# Changing an antibody Fv against a Microvirga anti-sigma factor antagonist

The target, an anti-sigma factor antagonist from Microvirga: MKIALEALDGDAAVLRLDGRLDAAAAPKVQKSLEEALAQGRAHIAVDLDQVSFIDSTGLGTLVSGLKASRRAEGNLRLVAPGAQVRKLLRLTTLDRVFTVSETLEGA

The starting Fv, with its heavy and light variable domains: VH: EVQLVESGAEVKKPGSSVKVSCKASGYTFPIYYIHWVRQAPGQGLEWMGGILVVLETPYYAQKFQGRVTITADESTSTAYMELSSLRSEDTAVYYCARSAWFRPYIFDVWGQGTTVTVSS VL: QSALTQPASVSGSLGQSVTISCTGTSSDYVYINLVSWYQQHPGKAPNLMIYETKRASGVSNRFSGSKSGNTASLTISGLQAEDEADYYCSSLAGTGTIVFGGGTKLTVL

Here is the predicted structure of the unmutated complex.
């Protein structure tokens, strides 16, 4: 899993993920989300365009990030999730909870 | 031991509201859904809605939209269902049940049920 | 009307097998591979028996789940008097809601 955190205008940030978001990757992704929030970036876009696979542990990391962003009076949204990620969101009914967009411009 | 314990039976008048509680124990409450399922006398099971506790995000069956409110309190490990504008056809046993957040469709533990009677 | 249809009743003699069907009935998408089965004795809460095609913890191996096409099935072999109960299937609908079948009363003769 490659992870890049990039600050955007205002209190926003993008977290770009490349690889598998699973139990092995979850701690690093969690740390990066915490770093964004510690920098005052309450509005986080998680770019999933290069994510080939996500499991329940990986999705749980995103749920925790959403909770933390909401506590900071912001939000966490998902950008460009693939078909496997969309299916997992639907089967867990989290597709009604996360904001999903195809591009960062929807930030 | 995993348990869901519901509040006691209630008798209500038409037009009033009822709020049923569901106290959870023996597991990590915030990472589960709590669902509400009712059963009128001699009838089948009817899903009313549920809540993912950690995100405080409720979802309702279309039939109950606007009349039901589902909430949860992590500090007391308790979920609540409030049904307003009661009618005689709301007379039923009201169950709470849990499901893991990643398999919301599997109700593995149920409360004992709360009888709500709506009569004048 | 439910998106899952069950027969209203089935019956079988002690020691025999019965099968209860659960069929998707509308243009609304229902995930048949995610069907769960619940047993309910009179005056009691429902109890999870089968989820997908797996037995819940502590459930007798006389109970089995299967699916074919748009139909999930619960099979109870070696019928016993205590199996007399109501049986419900449930699943996730494409709308993200939970649906129950209408229920099946099993009578053991």
């Amino acid at each position: 899993m490659k992870i890049a955190l990039e600050a955007l205008d205002g209190d926003a940030a993008v977290l770009r993920l490349d690889g598998r978001l699973d139990a092995a990757a979850a701690p690093k992704v969690q740390k990066s989300l915490e770093e964004a929030l510690a920098q005052g970036r309450a509005h986080i876009a998680v770019d999933l365009d290069q994510v080939s696979f996500i499991d329940s542990t990986g999705l749980g990391t995103l749920v925790s990030g959403l909770k933390a962003s909401r506590r900071a009076e912001g939000n966490l949204r998902l950008v460009a999730p693939g078909a496997q990620v969309r299916k997992l969101l639907r089967l867990t009914t989290l597709d009604r909870v996360f904001t999903v967009s195809e591009t960062l411009e929807g930030a | 031991e995993v348990q869901l314990v519901e509040s006691g039976a209630e008798v209500k008048k038409p037009g009033s509201s009822v709020k049923v509680s569901c106290k959870a124990s023996g597991y990590t409450f915030p990472i589960y859904y709590i669902h509400w399922v009712r059963q009128a006398p001699g009838q089948g099971l009817e899903w009313m809605g549920g809540i993912l506790v950690v995100l405080e995000t409720p979802y309702y069956a279309q039939k109950f939209q606007g009349r039901v409110t589902i909430t949860a309190d992590e500090s007391t490990s308790t979920a609540y269902m409030e049904l307003s504008s009661l009618r005689s056809e709301d007379t039923a046993v009201y169950y709470c049940a849990r499901s893991a957040w990643f398999r919301p469709y599997i109700f593995d533990v149920w409360g004992q049920g709360t009888t709500v009677t709506v009569s004048s | 009307q439910s998106a899952l249809t069950q027969p209203a009743s089935v019956s079988g003699s002690l020691g025999q097998s019965v099968t209860i069907s659960c069929t998707g009935t509308s243009s609304d998408y229902v995930y048949i591979n995610l069907v769960s089965w619940y047993q309910q004795h009179p005056g009691k809460a429902p109890n999870l028996m089968i989820y997908e095609t797996k037995r819940a913890s502590g459930v007798s191996n006389r109970f089995s789940g299967s699916k074919s096409g748009n139909t999930a099935s619960l099979t109870i072999s070696g019928l016993q008097a205590e199996d007399e109960a109501d049986y419900y299937c449930s699943s996730l609908a494409g709308t993200g809601t939970i649906v129950f079948g209408g229920g099946t009363k099993l009578t053991v003769l």

Binder residues carry the prefix H: for the heavy chain or L: for the light chain, and target residues have none. Numbering is sequential along each chain.

The site is mostly helical. It combines hydrophobic residues (L59, V63, L66, L88, L91, L94, V97), small or polar ones (S56, G60, S64, T92) and basic ones (K67, R70, R90, R96), with D55 and T93 in loops.

All structures and binding effects described here are predicted by computation, and none is measured. Each trial changes the best design so far, called the baseline. The first baseline is the starting Fv, which has no reliable placement on the target.

## Trial 1: H:W101F

H:W101F, in CDR-H3, scores far above the start and becomes the baseline. The Fv now takes a definite position, with the phenyl ring against L59, G60, V63 and L94. Because G60 has no side chain, it probably leaves a shallow hydrophobic hollow that suits phenylalanine better than the bulkier tryptophan.

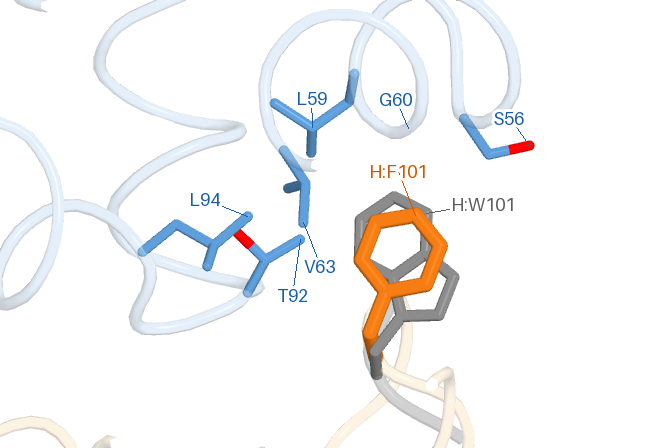
H:W101F near L59, G60, V63 and L94, with the old side chain gray, the new one orange and target residues blue. The close-ups each come from a single predicted structure, whose polar contacts are dashed; the text follows the consensus of the predictions, so the two can differ.

## Trial 2: H:Y59R

In CDR-H2, H:Y59R is expected to hurt badly. The tyrosine only grazes T93 and R96, yet with arginine the Fv cannot be placed confidently. Bringing a positive charge next to R96 is a plausible cause.

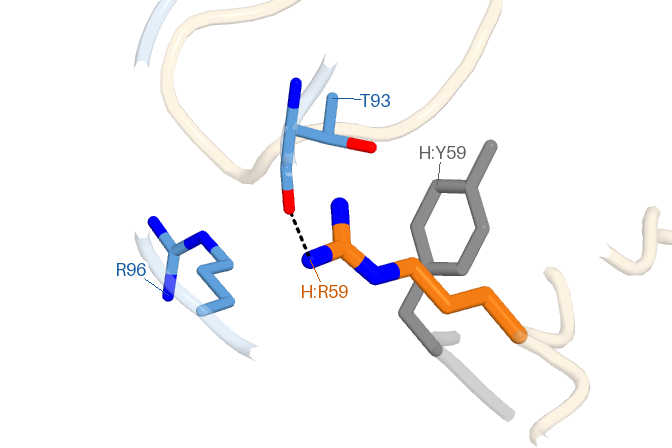
H:Y59R beside target T93 and R96.

## Trial 3: L:L92F

The CDR-L3 change L:L92F scores far below the baseline. Leucine rests against target L91, and phenylalanine keeps that contact while also reaching T93. The larger, rigid ring may fit this space poorly despite touching more of the target.

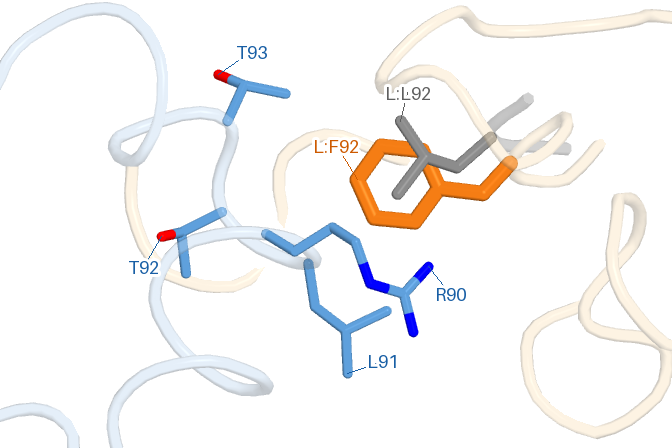
L:L92F with target R90, L91, T92 and T93.

## Trial 4: H:F101H

With H:F101H in CDR-H3, the design scores far lower. Phenylalanine covers L59, G60, V63 and L94, whereas histidine leaves the binding geometry uncertain. Its smaller, polar ring likely lacks hydrogen-bond partners on this greasy patch.

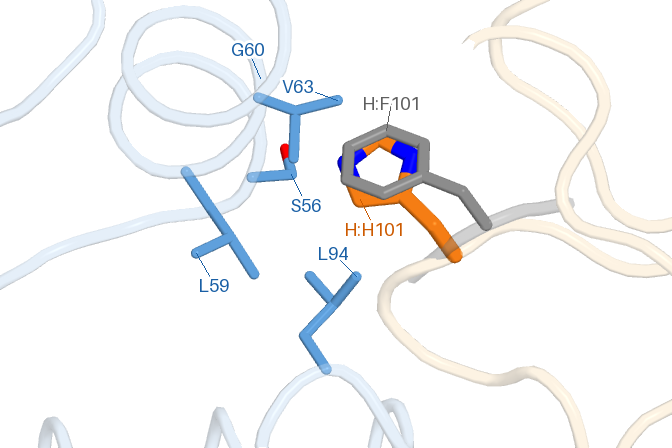
H:F101H among target S56, L59, G60, V63 and L94.

## Trial 5: L:L92Y

L:L92Y, in CDR-L3, is expected to hurt greatly. The leucine contacts L91, while the tyrosine variant has no dependable placement. Both aromatic replacements fare badly, suggesting that this position needs a more compact, aliphatic shape.

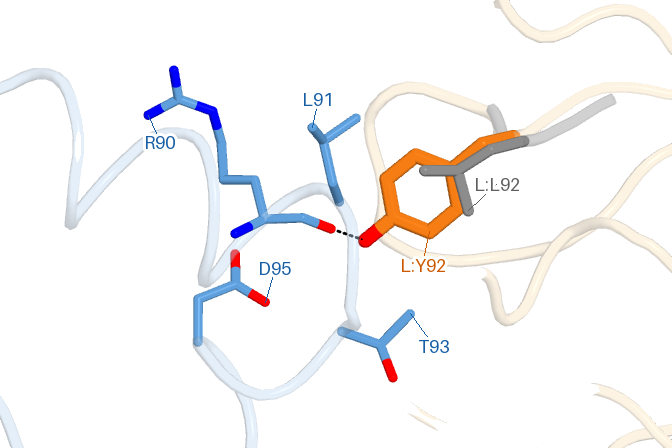
L:L92Y with target R90, L91, T93 and D95.

## Trial 6: H:L55D

The variant with H:L55D in CDR-H2 scores far below the baseline. Leucine lies against V63, L66 and K67, and its backbone hydrogen-bonds to R70. With aspartate, no convincing complex emerges. The nearby positive charges apparently cannot compensate for replacing hydrophobic packing with a carboxylate.

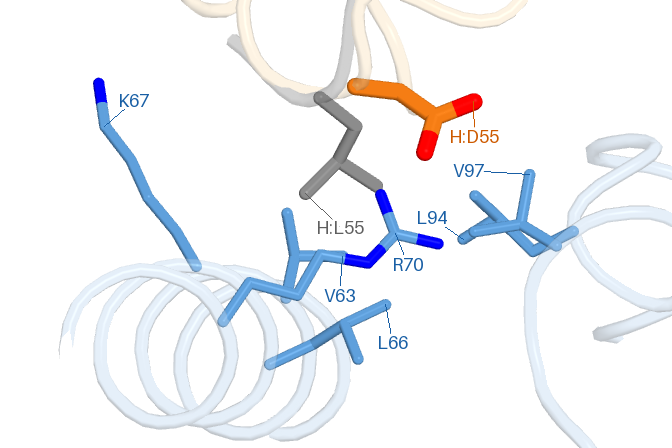
H:L55D laid onto the earlier design's pose, near target V63, L66, K67 and R70.

## Trial 7: L:G96V

In CDR-L3, L:G96V is expected to hurt severely. Glycine just brushes T93 and R96, and valine makes the Fv's position uncertain. A branched side chain may crowd the interface, or the loop may need backbone angles that only glycine adopts easily.

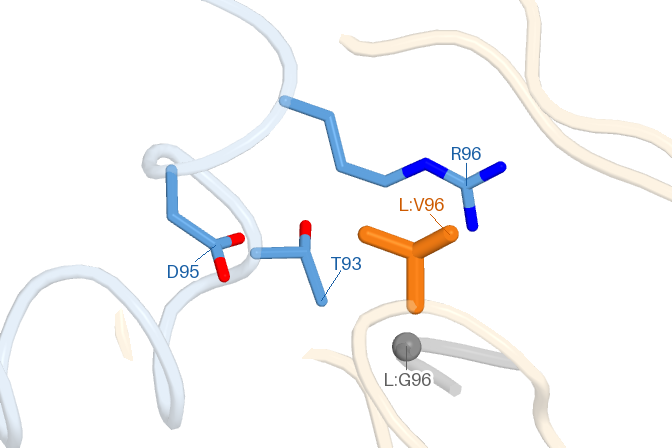
L:G96V laid onto the earlier design's pose, beside target T93, D95 and R96.

## Trial 8: H:F102T

H:F102T, in CDR-H3, scores below the baseline. Both residues touch S56, but elsewhere H:T57 loses its contact with V97. The large ring may help seat the heavy-chain loops in a way that threonine cannot.

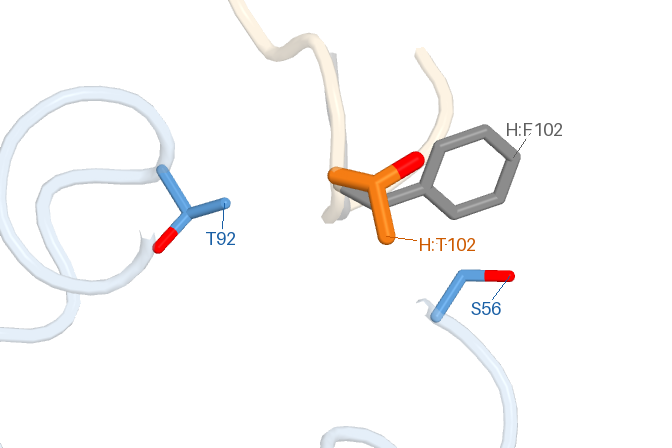
H:F102T next to target S56 and T92.

## Trial 9: H:T57D

The CDR-H2 change H:T57D is expected to help, and it joins H:W101F in the baseline. Threonine sits against V97, while aspartate only skims R96 and V97, and a backbone hydrogen bond from L:T95 to R96 disappears. These contacts do not explain the gain. Longer-range attraction to R70 and R96 is one possibility.

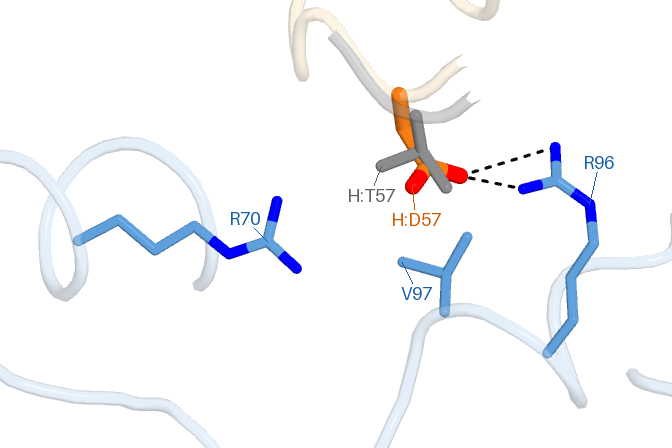
H:T57D with target R70, R96 and V97.

## Trial 10: L:Y29K

L:Y29K, in CDR-L1, scores about level with the baseline and is not kept. Neither residue makes lasting contact with the target, which probably explains why such different chemistry matters so little.

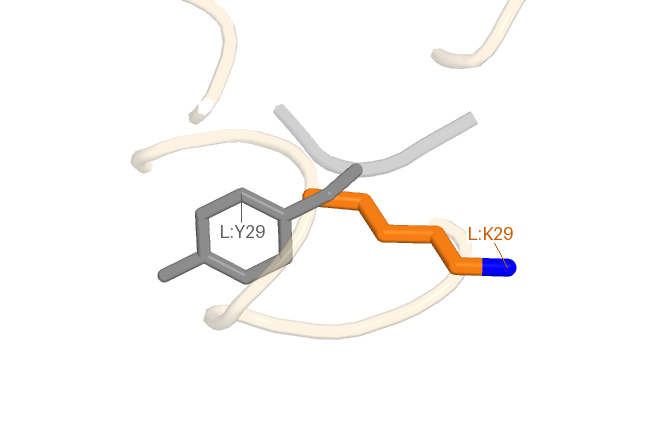
L:Y29K, with no target residue close enough to draw.

## Trial 11: H:P104L

In CDR-H3, H:P104L is expected to hurt. Proline contacts T92, and leucine reaches both T92 and T93, while the framework residue H:E74 gains a salt bridge to R71. Proline restricts the backbone, so losing its hold on the loop's shape may outweigh the added contacts.

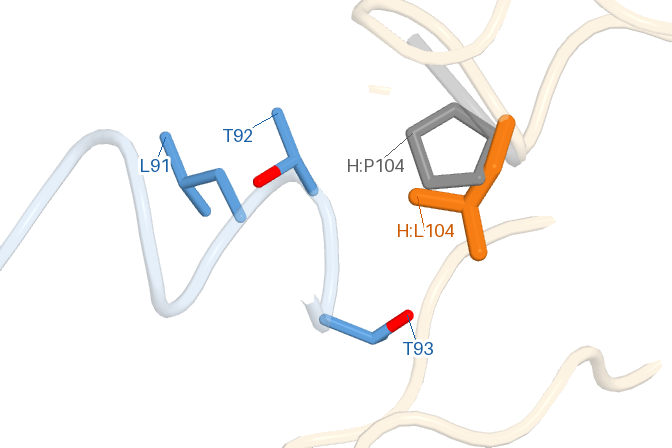
H:P104L beside target L91, T92 and T93.

## Trial 12: H:F102Y

The CDR-H3 change H:F102Y is expected neither to help nor to hurt, so phenylalanine stays. Either ring meets S56. Taken with the threonine result, this suggests that aromatic bulk matters here and an extra hydroxyl is simply tolerated.

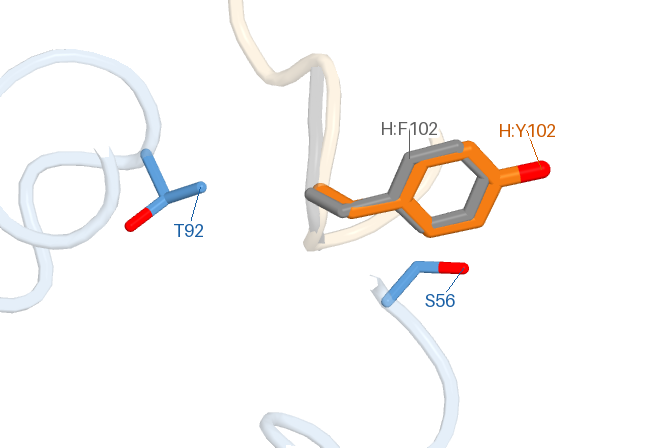
H:F102Y next to target S56 and T92.

## Trial 13: H:Y59R

Made on the baseline that now carries H:D57, H:Y59R again scores far lower. Tyrosine now leans against R96, and arginine once more leaves the complex ill defined. The nearby aspartate does not appear to make a positive charge acceptable here.

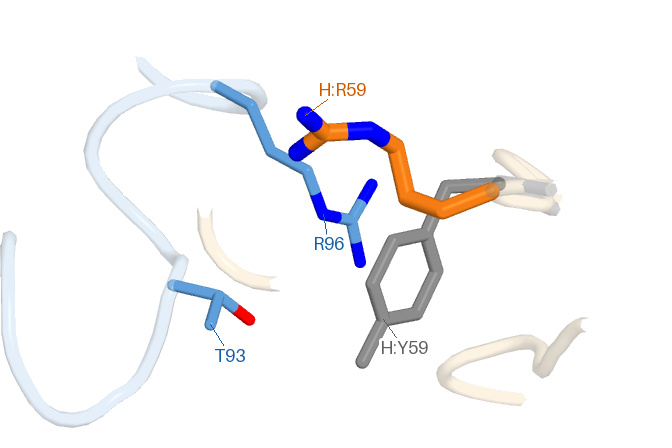
H:Y59R laid onto the earlier design's pose, beside target T93 and R96.

## Trial 14: H:V54D

H:V54D, in CDR-H2, scores about the same as the baseline and is not carried forward. Valine's packing against K67 becomes a salt bridge. Elsewhere, H:I31 gains contact with G60 and V63, and H:E74 pairs with R71. The cost of stripping water from the charged groups may cancel these gains.

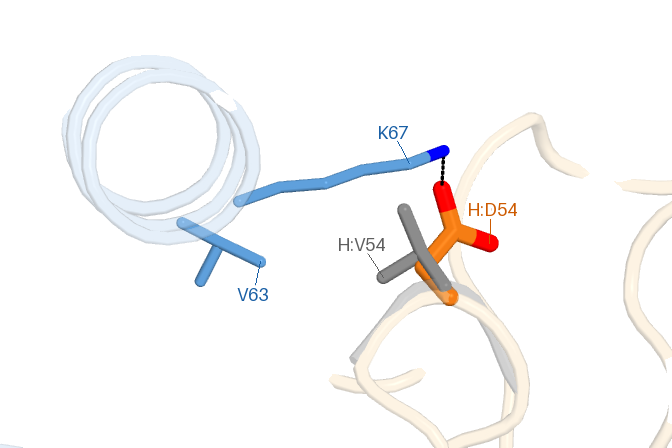
H:V54D with target V63 and K67.

## Trial 15: H:Y59E

In CDR-H2, H:Y59E is expected to hurt greatly. Glutamate keeps tyrosine's contact with R96 and adds a salt bridge to it, so the contacts do not account for the loss. Since arginine also fares badly, this position may tolerate neither sign of charge, perhaps because it is partly buried.

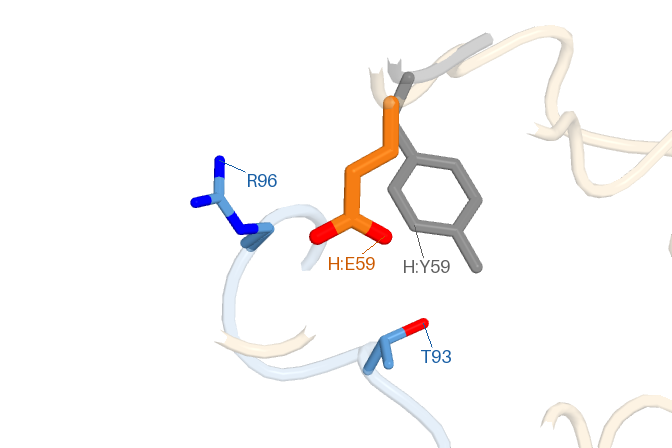
H:Y59E beside target T93 and R96.

## Trial 16: H:F29E

The CDR-H1 change H:F29E scores far above the baseline and is carried forward. Neither residue holds a steady contact with the target, but H:I31 now meets G60 and V63, and H:F102 reaches D55. The effect seems indirect, perhaps through a shifted loop or a more favorable overall charge. The H:I31 contacts alone are unlikely to explain it, because they also appear with H:V54D without a gain.

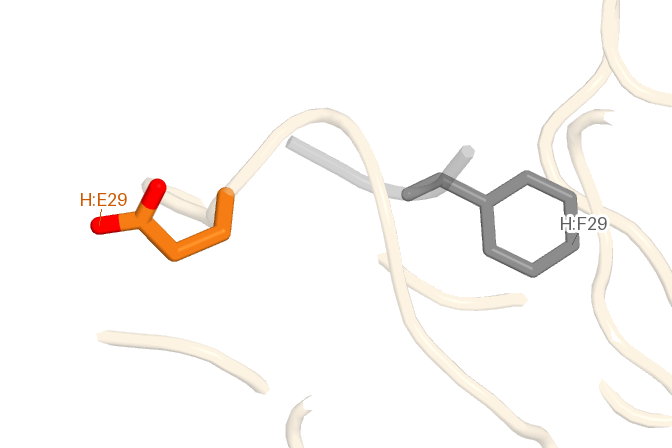
H:F29E with the old binder laid onto the new pose and no target residue close enough to draw.

## Trial 17: H:Y59A

H:Y59A, in CDR-H2, scores on a par with the baseline, which keeps its tyrosine. Alanine touches R96, as tyrosine does. In this background the ring looks dispensable, supporting the inference that arginine and glutamate suffer from the charge they introduce.

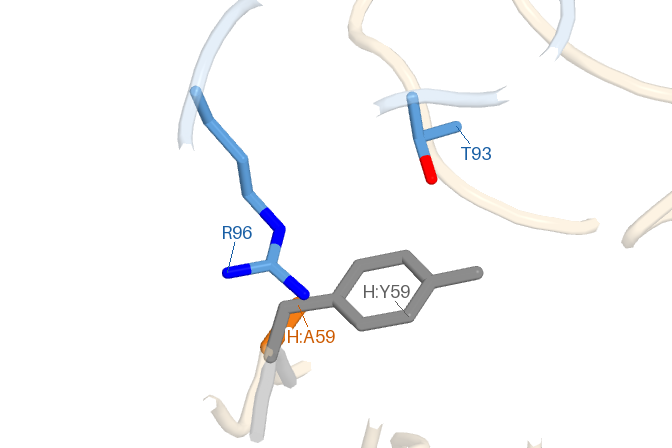
H:Y59A beside target T93 and R96.

## Trial 18: H:F101W

H:F101W restores the starting residue in CDR-H3 and scores below the baseline. Tryptophan keeps phenylalanine's contacts with L59, G60 and L94 and adds S56 and T92, while H:D57 gains a backbone hydrogen bond to R96. However, H:F102 loses D55, L59 and L88. The larger ring seems to gain surface at its neighbor's expense.

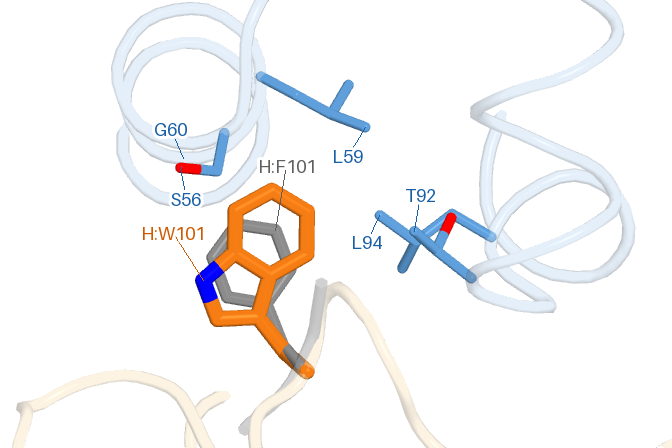
H:F101W among target S56, L59, G60, T92 and L94.

## The resulting design: H:F29E, H:T57D and H:W101F

The best design carries these three changes and scores far above the start: VH: EVQLVESGAEVKKPGSSVKVSCKASGYTEPIYYIHWVRQAPGQGLEWMGGILVVLEDPYYAQKFQGRVTITADESTSTAYMELSSLRSEDTAVYYCARSAFFRPYIFDVWGQGTTVTVSS VL: QSALTQPASVSGSLGQSVTISCTGTSSDYVYINLVSWYQQHPGKAPNLMIYETKRASGVSNRFSGSKSGNTASLTISGLQAEDEADYYCSSLAGTGTIVFGGGTKLTVL

Its interface is predicted with confidence, and the heavy chain supplies most of it.

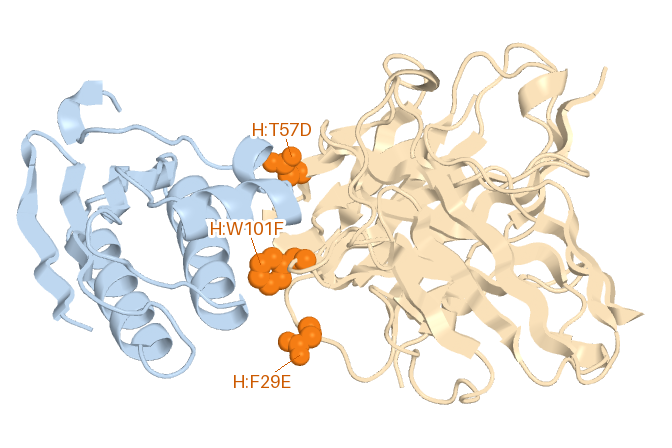
The final complex, with the target pale blue, the binder pale orange and the side chains that differ from the start as orange spheres.

## What this target wants from a binder

The predictions favor a hydrophobic center with closely fitted side chains. H:F101 covers L59, G60 and L94, and is preferred to both tryptophan and histidine. Next to it, H:F102 meets D55, S56, L59 and L88, and either phenylalanine or tyrosine appears to serve there. The aliphatic H:L55 lies along V63, L66 and K67, with H:I31 against G60 and V63.

On another stretch of the site, L:Y31 and L:L92 contact target L91, H:P104 rests on T92, and H:Y33 hydrogen-bonds to T93 and the backbone of T92. The predictions favor retaining L:L92, H:P104 and L:G96, probably for fit and loop shape. H:I31, H:Y33 and L:Y31 are never varied, so their preferences remain open.

Negative charge is favored only in particular places. In the final model, H:D57 forms salt bridges with R70 and R96, and H:E74 pairs with K67, while H:E29 is expected to help without steady contact. Aspartate makes no clear difference in place of H:V54.

The changes to avoid, by these predictions, are aspartate in place of H:L55, either charge in place of H:Y59, aromatic rings in place of L:L92, and threonine in place of H:F102. An added contact or salt bridge is not enough to expect tighter binding, since its value depends on what happens to the surrounding interface.